# Side-chain swaps in a minibinder against a UTRA domain-containing protein

The target was a UTRA domain-containing protein from an unclassified Hydrogenophaga.

Target sequence: MGMGHFESLTESIREQGRTPRIELHKLERREATAGEAQKLGLPDGARLLYTERAIYSDDELLSYGYDRYLDSLFPEVVDETMFSMSFVDIFERLGVRTDRTEVEYHAVLSSTIGWGRSNRAPQLYVLLDRVHYAQDLPVFHAQTYCVEGRNRIYTSSSR

Starting minibinder sequence: MTDDEVRDVALQFARHIDGFALLDGDRAEVAERLPDSDAPPDDENPIAVYRARGRPPDTDSDDEISLRILAARNAAGELVLRPLPQ

Here is the predicted structure of the unmutated complex.
């Protein structure tokens, strides 16, 4: 991909010589919240396809992703196995060429990010809050919480 | 959290973001607390503003760069850090 596109986390993991694995936790089609609709330029009452996924690098948890797709890109029946691949591959499967990404970087010290066993100690995450566009249409809003210290997120995007 | 712990988290964050994302390691060397008046007026629950200083990762310049980082608490009471403009 050209430097005008955000490299997927799975591409970054592979470039480091490691094996990515994606686990789907939640998939639902629902009404957007007001904030979600604003982020994607949607009218009130618009629908999203929403997913929660974890990404592992050599079986080490690397990130939790909270993802919102423009619902109209997907067929009426969605195969959950589609979400075992990177967002780049998902959009390729949908025939949608994303060509621009806006990214904000935050950090969050949180005990509530993720799922499974309750977290007792806060964990530092680097949040990549991203909107991806196809020909100026926002099609994908992703919040990726990367576990600090397990990073490889910046080596590709900063070059 | 103590003030020192928040400062240390701010330094960790500076080491990971654009402009301090290092090609060859840790270039953000120090984070110093700035006066509380440096906090933006629109913050929900500001804790502090820090100045993280280091060398730019993508130049051969010896010029030091600096980044201002807001530490605040979100509605859930969690520590959030974000870069400030300039």
């Amino acid at each position: 991909m050209g430097m005008g596109h955000f490299e997927s986390l799975t591409e970054s993991i592979r470039e480091q010589g490691r094996t990515p694995r994606i686990e789907l936790h939640k998939l639902e089609r629902r009404e957007a919240t007001a904030g979600e609709a604003q982020k994607l330029g949607l009218p009130d009452g618009a629908r999203l396809l929403y997913t929660e996924r974890a990404i592992y690098s050599d079986d080490e948890l690397l990130s939790y992703g909270y993802d919102r797709y423009l619902d109209s890109l997907f067929p009426e029946v969605v195969d959950e196995t589609m979400f075992s691949m990177s967002f780049v591959d998902i959009f390729e499967r949908l025939g949608v060429r994303t060509d621009r990404t806006e990214v904000e970087y935050h950090a969050v010290l949180s005990s509530t990010i993720g799922w499974g066993r309750s977290n007792r100690a806060p964990q530092l995450y680097v949040l990549l809050d991203r909107v991806h566009y196809a020909q100026d249409l926002p099609v994908f809003h992703a919040q990726t919480y990367c576990v600090e210290g397990r990073n490889r997120i910046y080596t590709s995007s900063s070059r | 959290m103590t003030d020192d712990e928040v400062r240390d988290v701010a330094l960790q964050f500076a080491r990971h973001i654009d402009g301090f994302a290092l090609l060859d390691g840790d270039r953000a060397e120090v984070a110093e607390r700035l006066p509380d008046s440096d906090a933006p007026p629109d913050d929900e629950n500001p804790i502090a503003v820090y100045r993280a200083r280091g060398r730019p990762p993508d130049t051969d310049s010896d010029d030091e760069i600096s980044l201002r980082i807001l530490a605040a608490r979100n509605a859930a009471g969690e520590l959030v850090l974000r870069p400030l403009p300039q």

All structures and outcomes here were predicted rather than measured, and real binding may differ.

## Step 1: D58Y and P83F

Swapping D58Y and P83F into the binder was predicted to be unfavorable for binding. D58 sat in a loop with no consistent target contact, while P83, in strand 5, only grazed the target's Y105.

The variant could not be placed reliably on the target. A bulky ring at position 83 may have fitted poorly, but the two swaps were not tested separately. The starting design remained the parent sequence, the one on which the next variant was built.

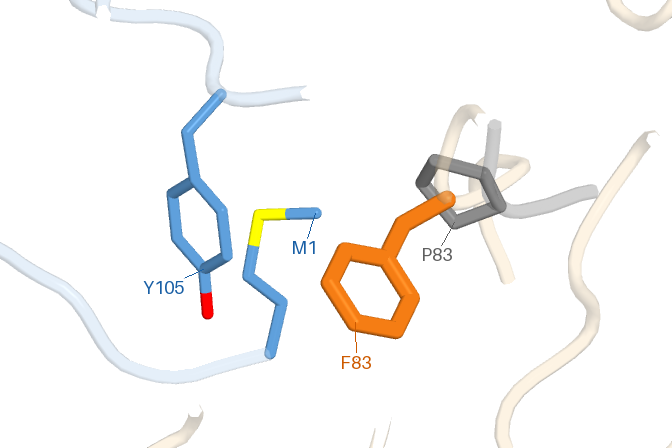
P83F near the target's M1 and Y105, with the old side chain in gray, the new one in orange and target residues in blue. Throughout, dashed lines are the polar contacts of just the one model drawn; the discussion ignores those that don't recur across predictions.

## Step 2: Q12Y

With Q12Y introduced, the binder's predicted affinity fell sharply. Q12, in helix 1, had rested against the target's L124, and with tyrosine there the binding geometry became uncertain.

A rigid aromatic ring may have suited this spot less well than a flexible polar side chain. The parent sequence kept its glutamine.

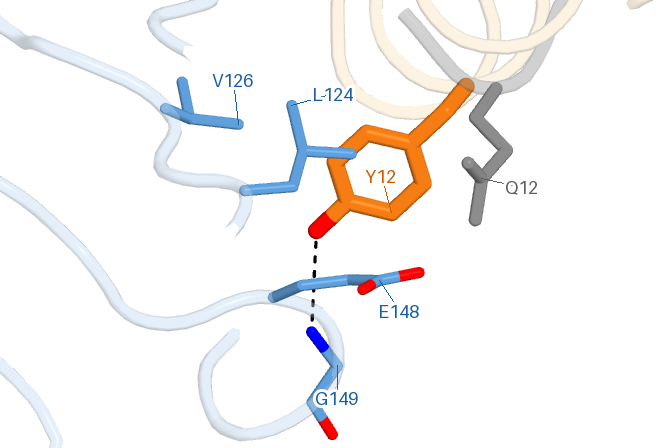
Q12Y with the target's L124, V126, E148 and G149.

## Step 3: F13W and L81H

Judged against the parent sequence, F13W with L81H conferred greatly diminished binding in the prediction. F13, in helix 1, had lain across the target's Y105, H106 and A107. The binder's L81 had touched that same A107 and shared a backbone hydrogen bond with it.

No dependable arrangement emerged for the variant, and it was dropped. Tryptophan may have been too large or histidine too polar for this patch, and either could have caused the loss.

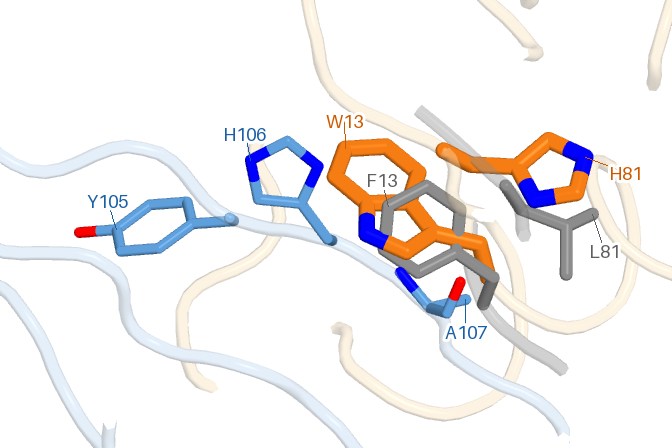
F13W and L81H beside the target's Y105, H106 and A107.

## Step 4: V9N and F13I

With V9N and F13I, modelled binding suffered badly. Both positions lay in the binder's helix 1, where V9 had met the target's L124 and F13 had covered target residues Y105 to A107.

The prediction did not settle on a complex. Asparagine put a polar amide at a hydrophobic contact, and isoleucine removed a broad ring, so either might have loosened the helix's hold. Neither was kept.

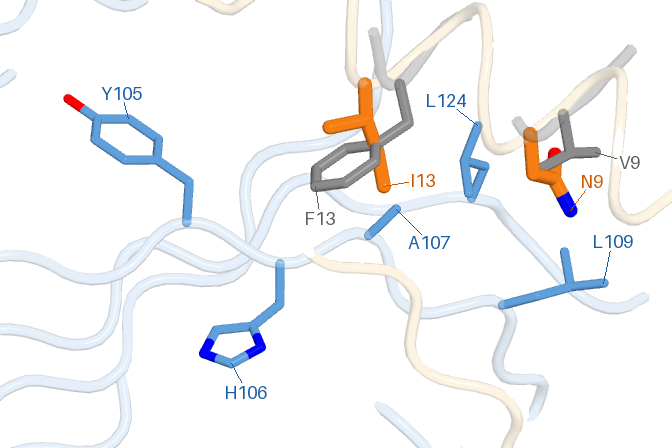
V9N and F13I with the target's Y105, H106, A107, L109 and L124.

## Step 5: L79S

L79S was predicted to make the design a far poorer binder than the parent sequence. In strand 5, L79 had formed a backbone hydrogen bond with the target's L109 and nestled against that residue. The serine variant had no clear binding mode and was set aside.

Serine can make the same backbone bond, so the likelier cost lay in its small polar side chain, which offers little hydrophobic surface to support the strand.

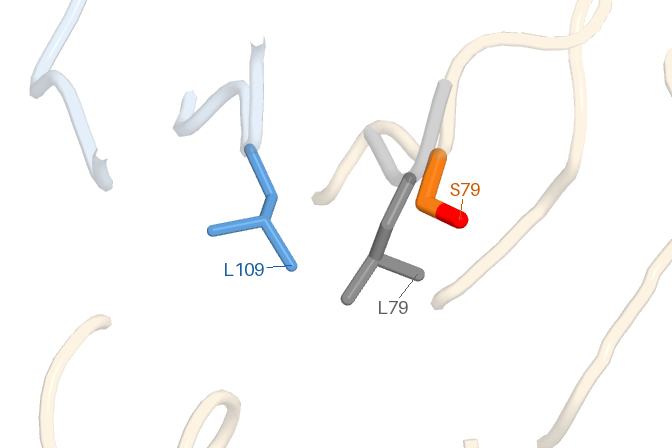
L79S beside the target's L109, with the variant overlaid on the parent's pose.

## Step 6: Q12A and D58A

Given Q12A and D58A, predicted binding dropped steeply. The binder's Q12 had leaned on the target's L124, whereas D58 had no regular partner across the interface. Where the variant would sit was unclear.

Alanine may have been too short to reach L124, although an indirect effect of the loop swap could not be excluded. The parent sequence stayed as it was.

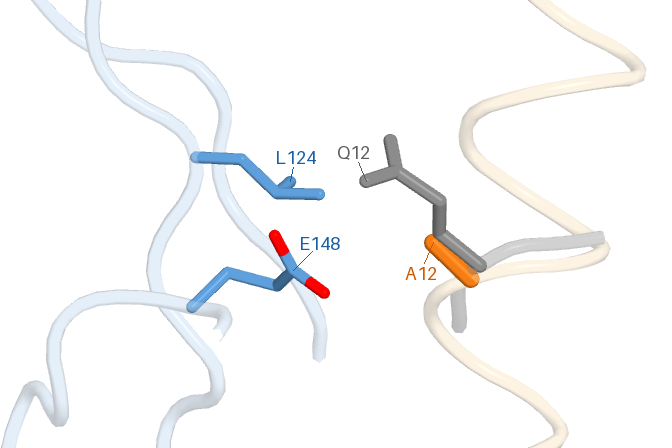
Q12A with the target's L124 and E148.

## Step 7: L79V and L81N

L79V with L81N was computed to be strongly unfavorable for binding. These two binder leucines had paired strand 5 with a target strand, L79 with L109 and L81 with A107, through backbone hydrogen bonds and close packing.

The variant gave no trustworthy complex and was discarded. Valine generally suits strands but has less reach than leucine, while asparagine is polar and a weak strand former. Either change could have disturbed the pairing.

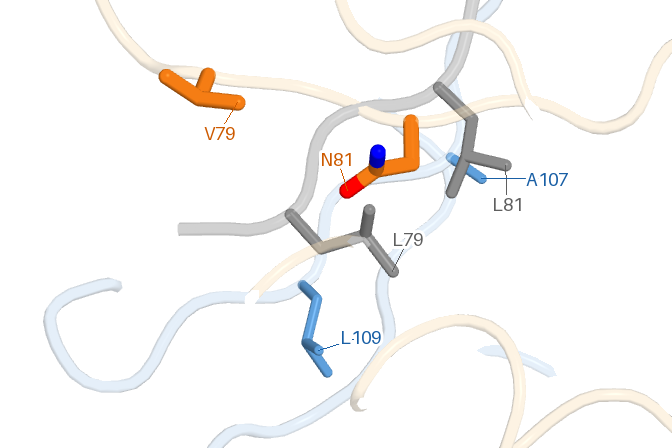
L79V and L81N opposite the target's A107 and L109.

## Step 8: F13Y and L79E

Once F13Y and L79E were introduced, the expected affinity fell a long way. The binder's F13 had covered target residues Y105 to A107, and its L79 had adjoined the target's L109. The new contacts could not be assigned with confidence.

Both swaps added polarity at nonpolar positions, one a hydroxyl and the other a negative charge. Burying either group might have been costly, and the parent sequence was retained.

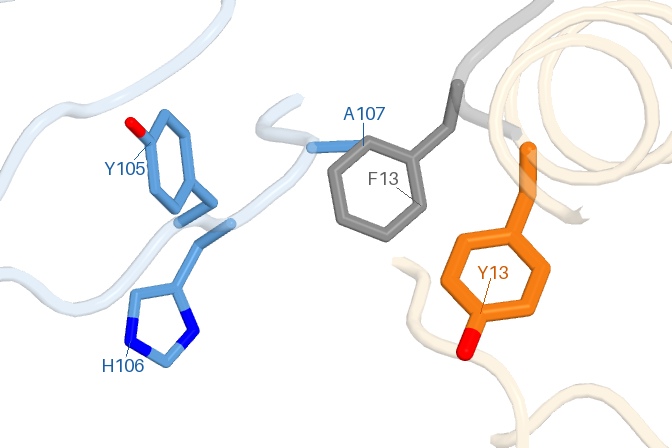
F13Y with the target's Y105, H106 and A107.

## Step 9: R82I

Compared with the parent sequence, R82I conferred improved predicted binding. Arginine at this strand 5 position had lain against the target's H106, and isoleucine did the same. The binder shifted on the target, and its F13 lost contact with the target's Y105.

Those contacts did not explain the gain. One possibility is that isoleucine, which is beta-branched and favors strands, steadied the segment that paired with the target. R82I became part of the parent sequence.

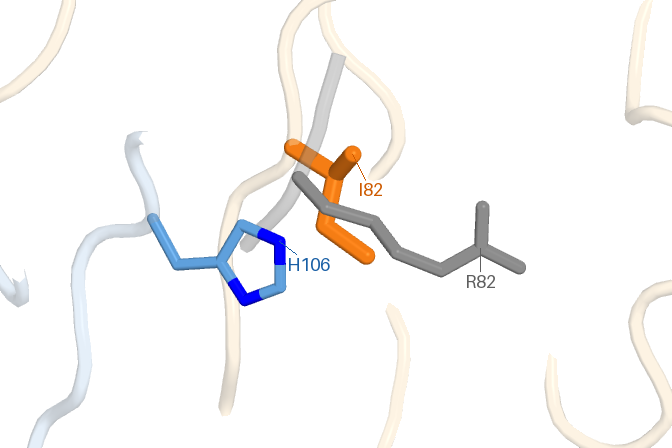
R82I next to the target's H106.

## Step 10: D18P and P57A

With D18P and P57A, modelled binding improved greatly. The binder's loop residue D18 had only brushed the target's Y105, T155, S156 and S157, whereas proline settled against Y105. The binder shifted again, and its F13 regained contact with Y105. Position 57, in another loop, made no lasting target contact before or after.

Proline restricts a loop's motion and often sits well against aromatic rings, which made D18P the more plausible contributor, though neither swap was tried alone. Both were carried forward alongside R82I.

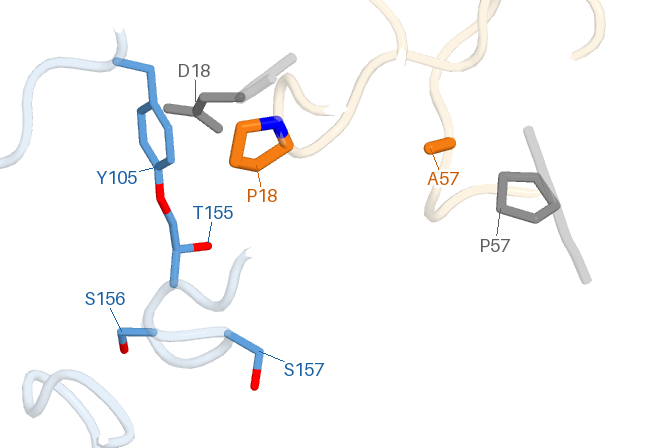
D18P and P57A, with the target's Y105, T155, S156 and S157.

## Step 11: Q12Y

On the updated parent sequence, Q12Y was predicted to leave a much poorer binder. This time the contacts could be read. Tyrosine preserved the contact with the target's L124, reached its E148 and hydrogen-bonded to the backbone of its G149. Meanwhile, the binder's H16 lost its hydrogen bond to E148.

Placing a ring beside that carboxylate without replacing its polar partner may have outweighed the added contacts. The swap was again left out.

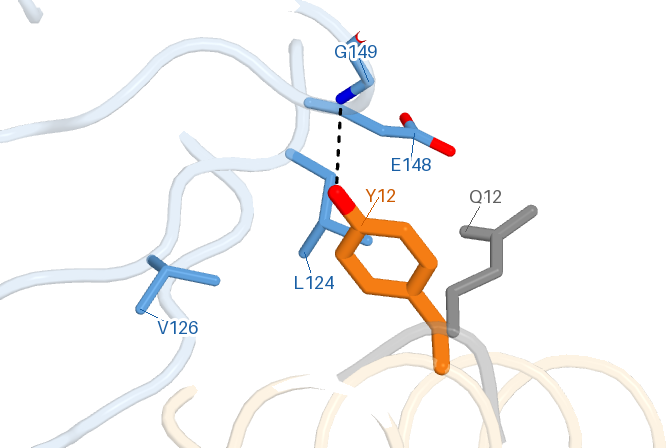
Q12Y among the target's L124, V126, E148 and G149.

## Step 12: E78L

Given E78L, computed binding dropped heavily. E78, in the binder's strand 5, had hydrogen-bonded to the target's S110 and T112, and the leucine variant found no convincing position on the target.

Leucine's side chain cannot accept hydrogen bonds, so this hydroxyl-rich end of the site probably needed a polar partner. The parent sequence kept E78.

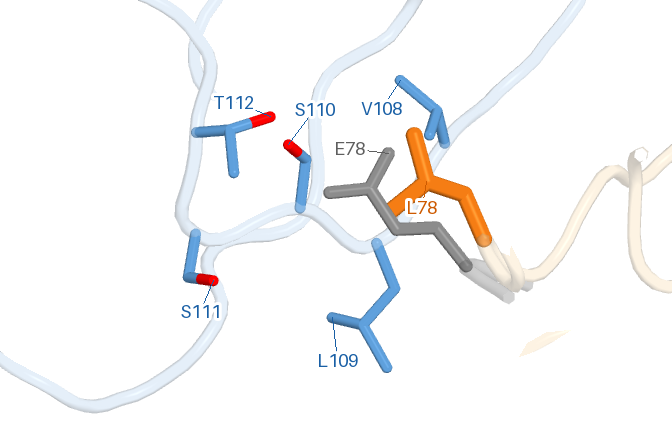
E78L overlaid on the parent's pose, with target residues V108 through T112.

## Step 13: P18R and E78L

The pairing of P18R with E78L was predicted to be highly unfavorable for binding. It removed both the proline that met the target's Y105 and the glutamate that bonded to the target's S110 and T112, and the resulting complex was too uncertain to interpret.

Since E78L had caused a large loss by itself, this step said little about arginine at position 18. Neither swap was adopted.

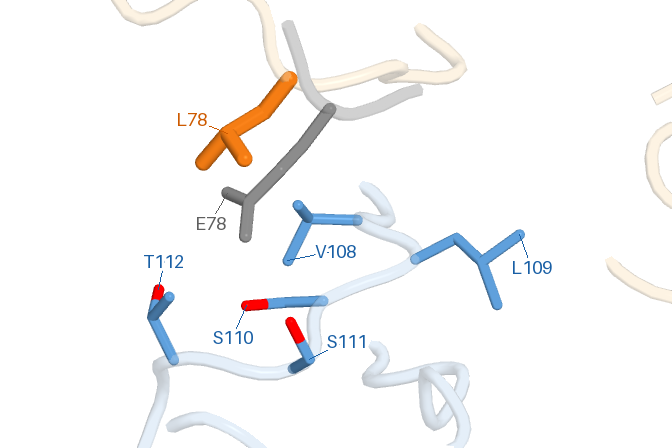
E78L near target residues V108 through T112, with the variant superimposed on the parent's pose.

## Step 14: F13I

With F13I introduced alone, predicted affinity fell markedly. Isoleucine still reached from helix 1 to the target's H106 and A107, but no longer to its Y105.

That contact had also vanished in step 9, when the design improved, so its loss was probably not the whole explanation. The flat phenyl ring may have filled the space better, and isoleucine's branching may have suited the helix less well. F13 stayed.

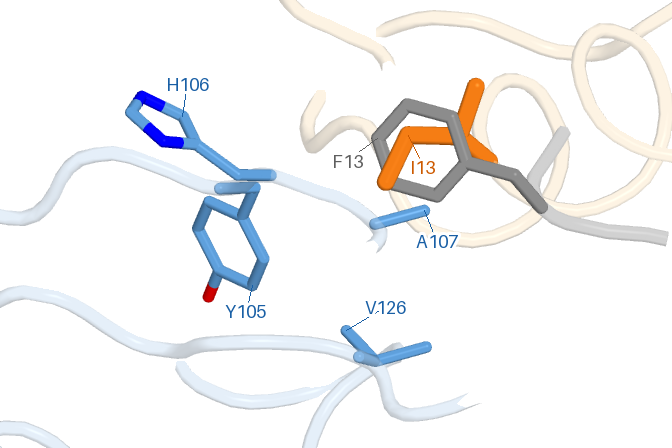
F13I with the target's Y105, H106, A107 and V126.

## Step 15: Q12R and P83L

Judged against the parent sequence, Q12R with P83L conferred better binding in the prediction. Arginine maintained the contact with the target's L124 and added a salt bridge to its E148. Leucine, like the proline before it, lay against the target's Y105, but also formed a backbone hydrogen bond with it. Proline lacks a backbone NH, so replacing it plausibly let the strand pairing extend.

Elsewhere, the binder's F13 gained contact with the target's V126 and its I17 with Y105, while its L79 stopped packing against the target's L109. The binder's H16 traded its hydrogen bond to E148 for one to the target's G149 backbone. Unlike in step 11, E148 received a charged partner in return. Either swap or both could have produced the gain, and both were kept.

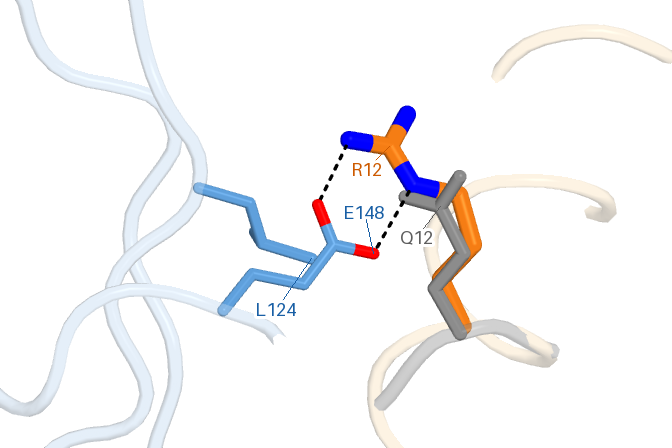
Q12R with the target's L124 and E148.

## The best design

The step 15 variant was the best overall. It carried Q12R, D18P, P57A, R82I and P83L, had a confidently modelled interface, and was predicted to bind far better than the starting design.

Final sequence: MTDDEVRDVALRFARHIPGFALLDGDRAEVAERLPDSDAPPDDENPIAVYRARGRPADTDSDDEISLRILAARNAAGELVLILLPQ

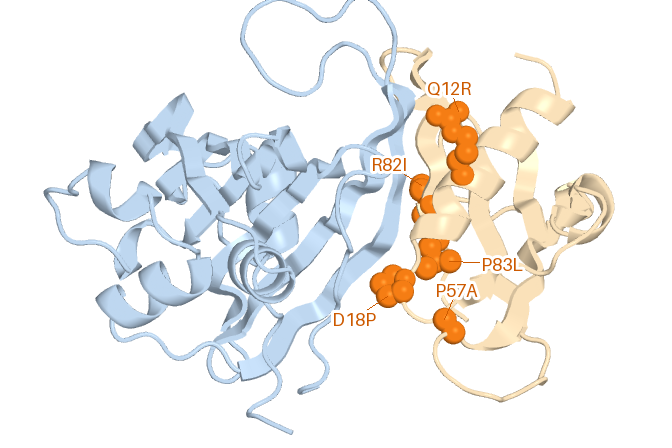
The whole final complex, with the target in pale blue, the binder in pale orange and side chains that differ from the start as orange spheres.

## What this target wants from a binder

The predictions favored a binder strand running along target residues Y105 to S110, with backbone hydrogen bonds from binder positions 79, 81 and 83 to the target's L109, A107 and Y105. The best design had leucine at all three. Between them, its beta-branched V80 and I82 met the target's V108 and H106, and isoleucine outperformed arginine at 82. At the polar end, position 78 favored glutamate, hydrogen-bonded to the target's S110.

The binder's helix 1 and the following loop supplied most of the remaining interface. The favored combination placed V9 against the target's L124, phenylalanine at 13 across target residues Y105 to A107 and V126, and I17 and P18 against Y105. The binder's H16 bonded to the target's G149 backbone, while a long, positive arginine at 12 reached both L124 and E148. Support for R12, P18 and L83 came only from paired swaps.

The clearest things to avoid, each predicted to be very costly alone, were tyrosine at binder position 12, isoleucine at 13, serine at 79 and leucine at 78. Paired swaps also cautioned, less directly, against polar residues at 9 and 81, a negative charge at 79 and larger rings at 13.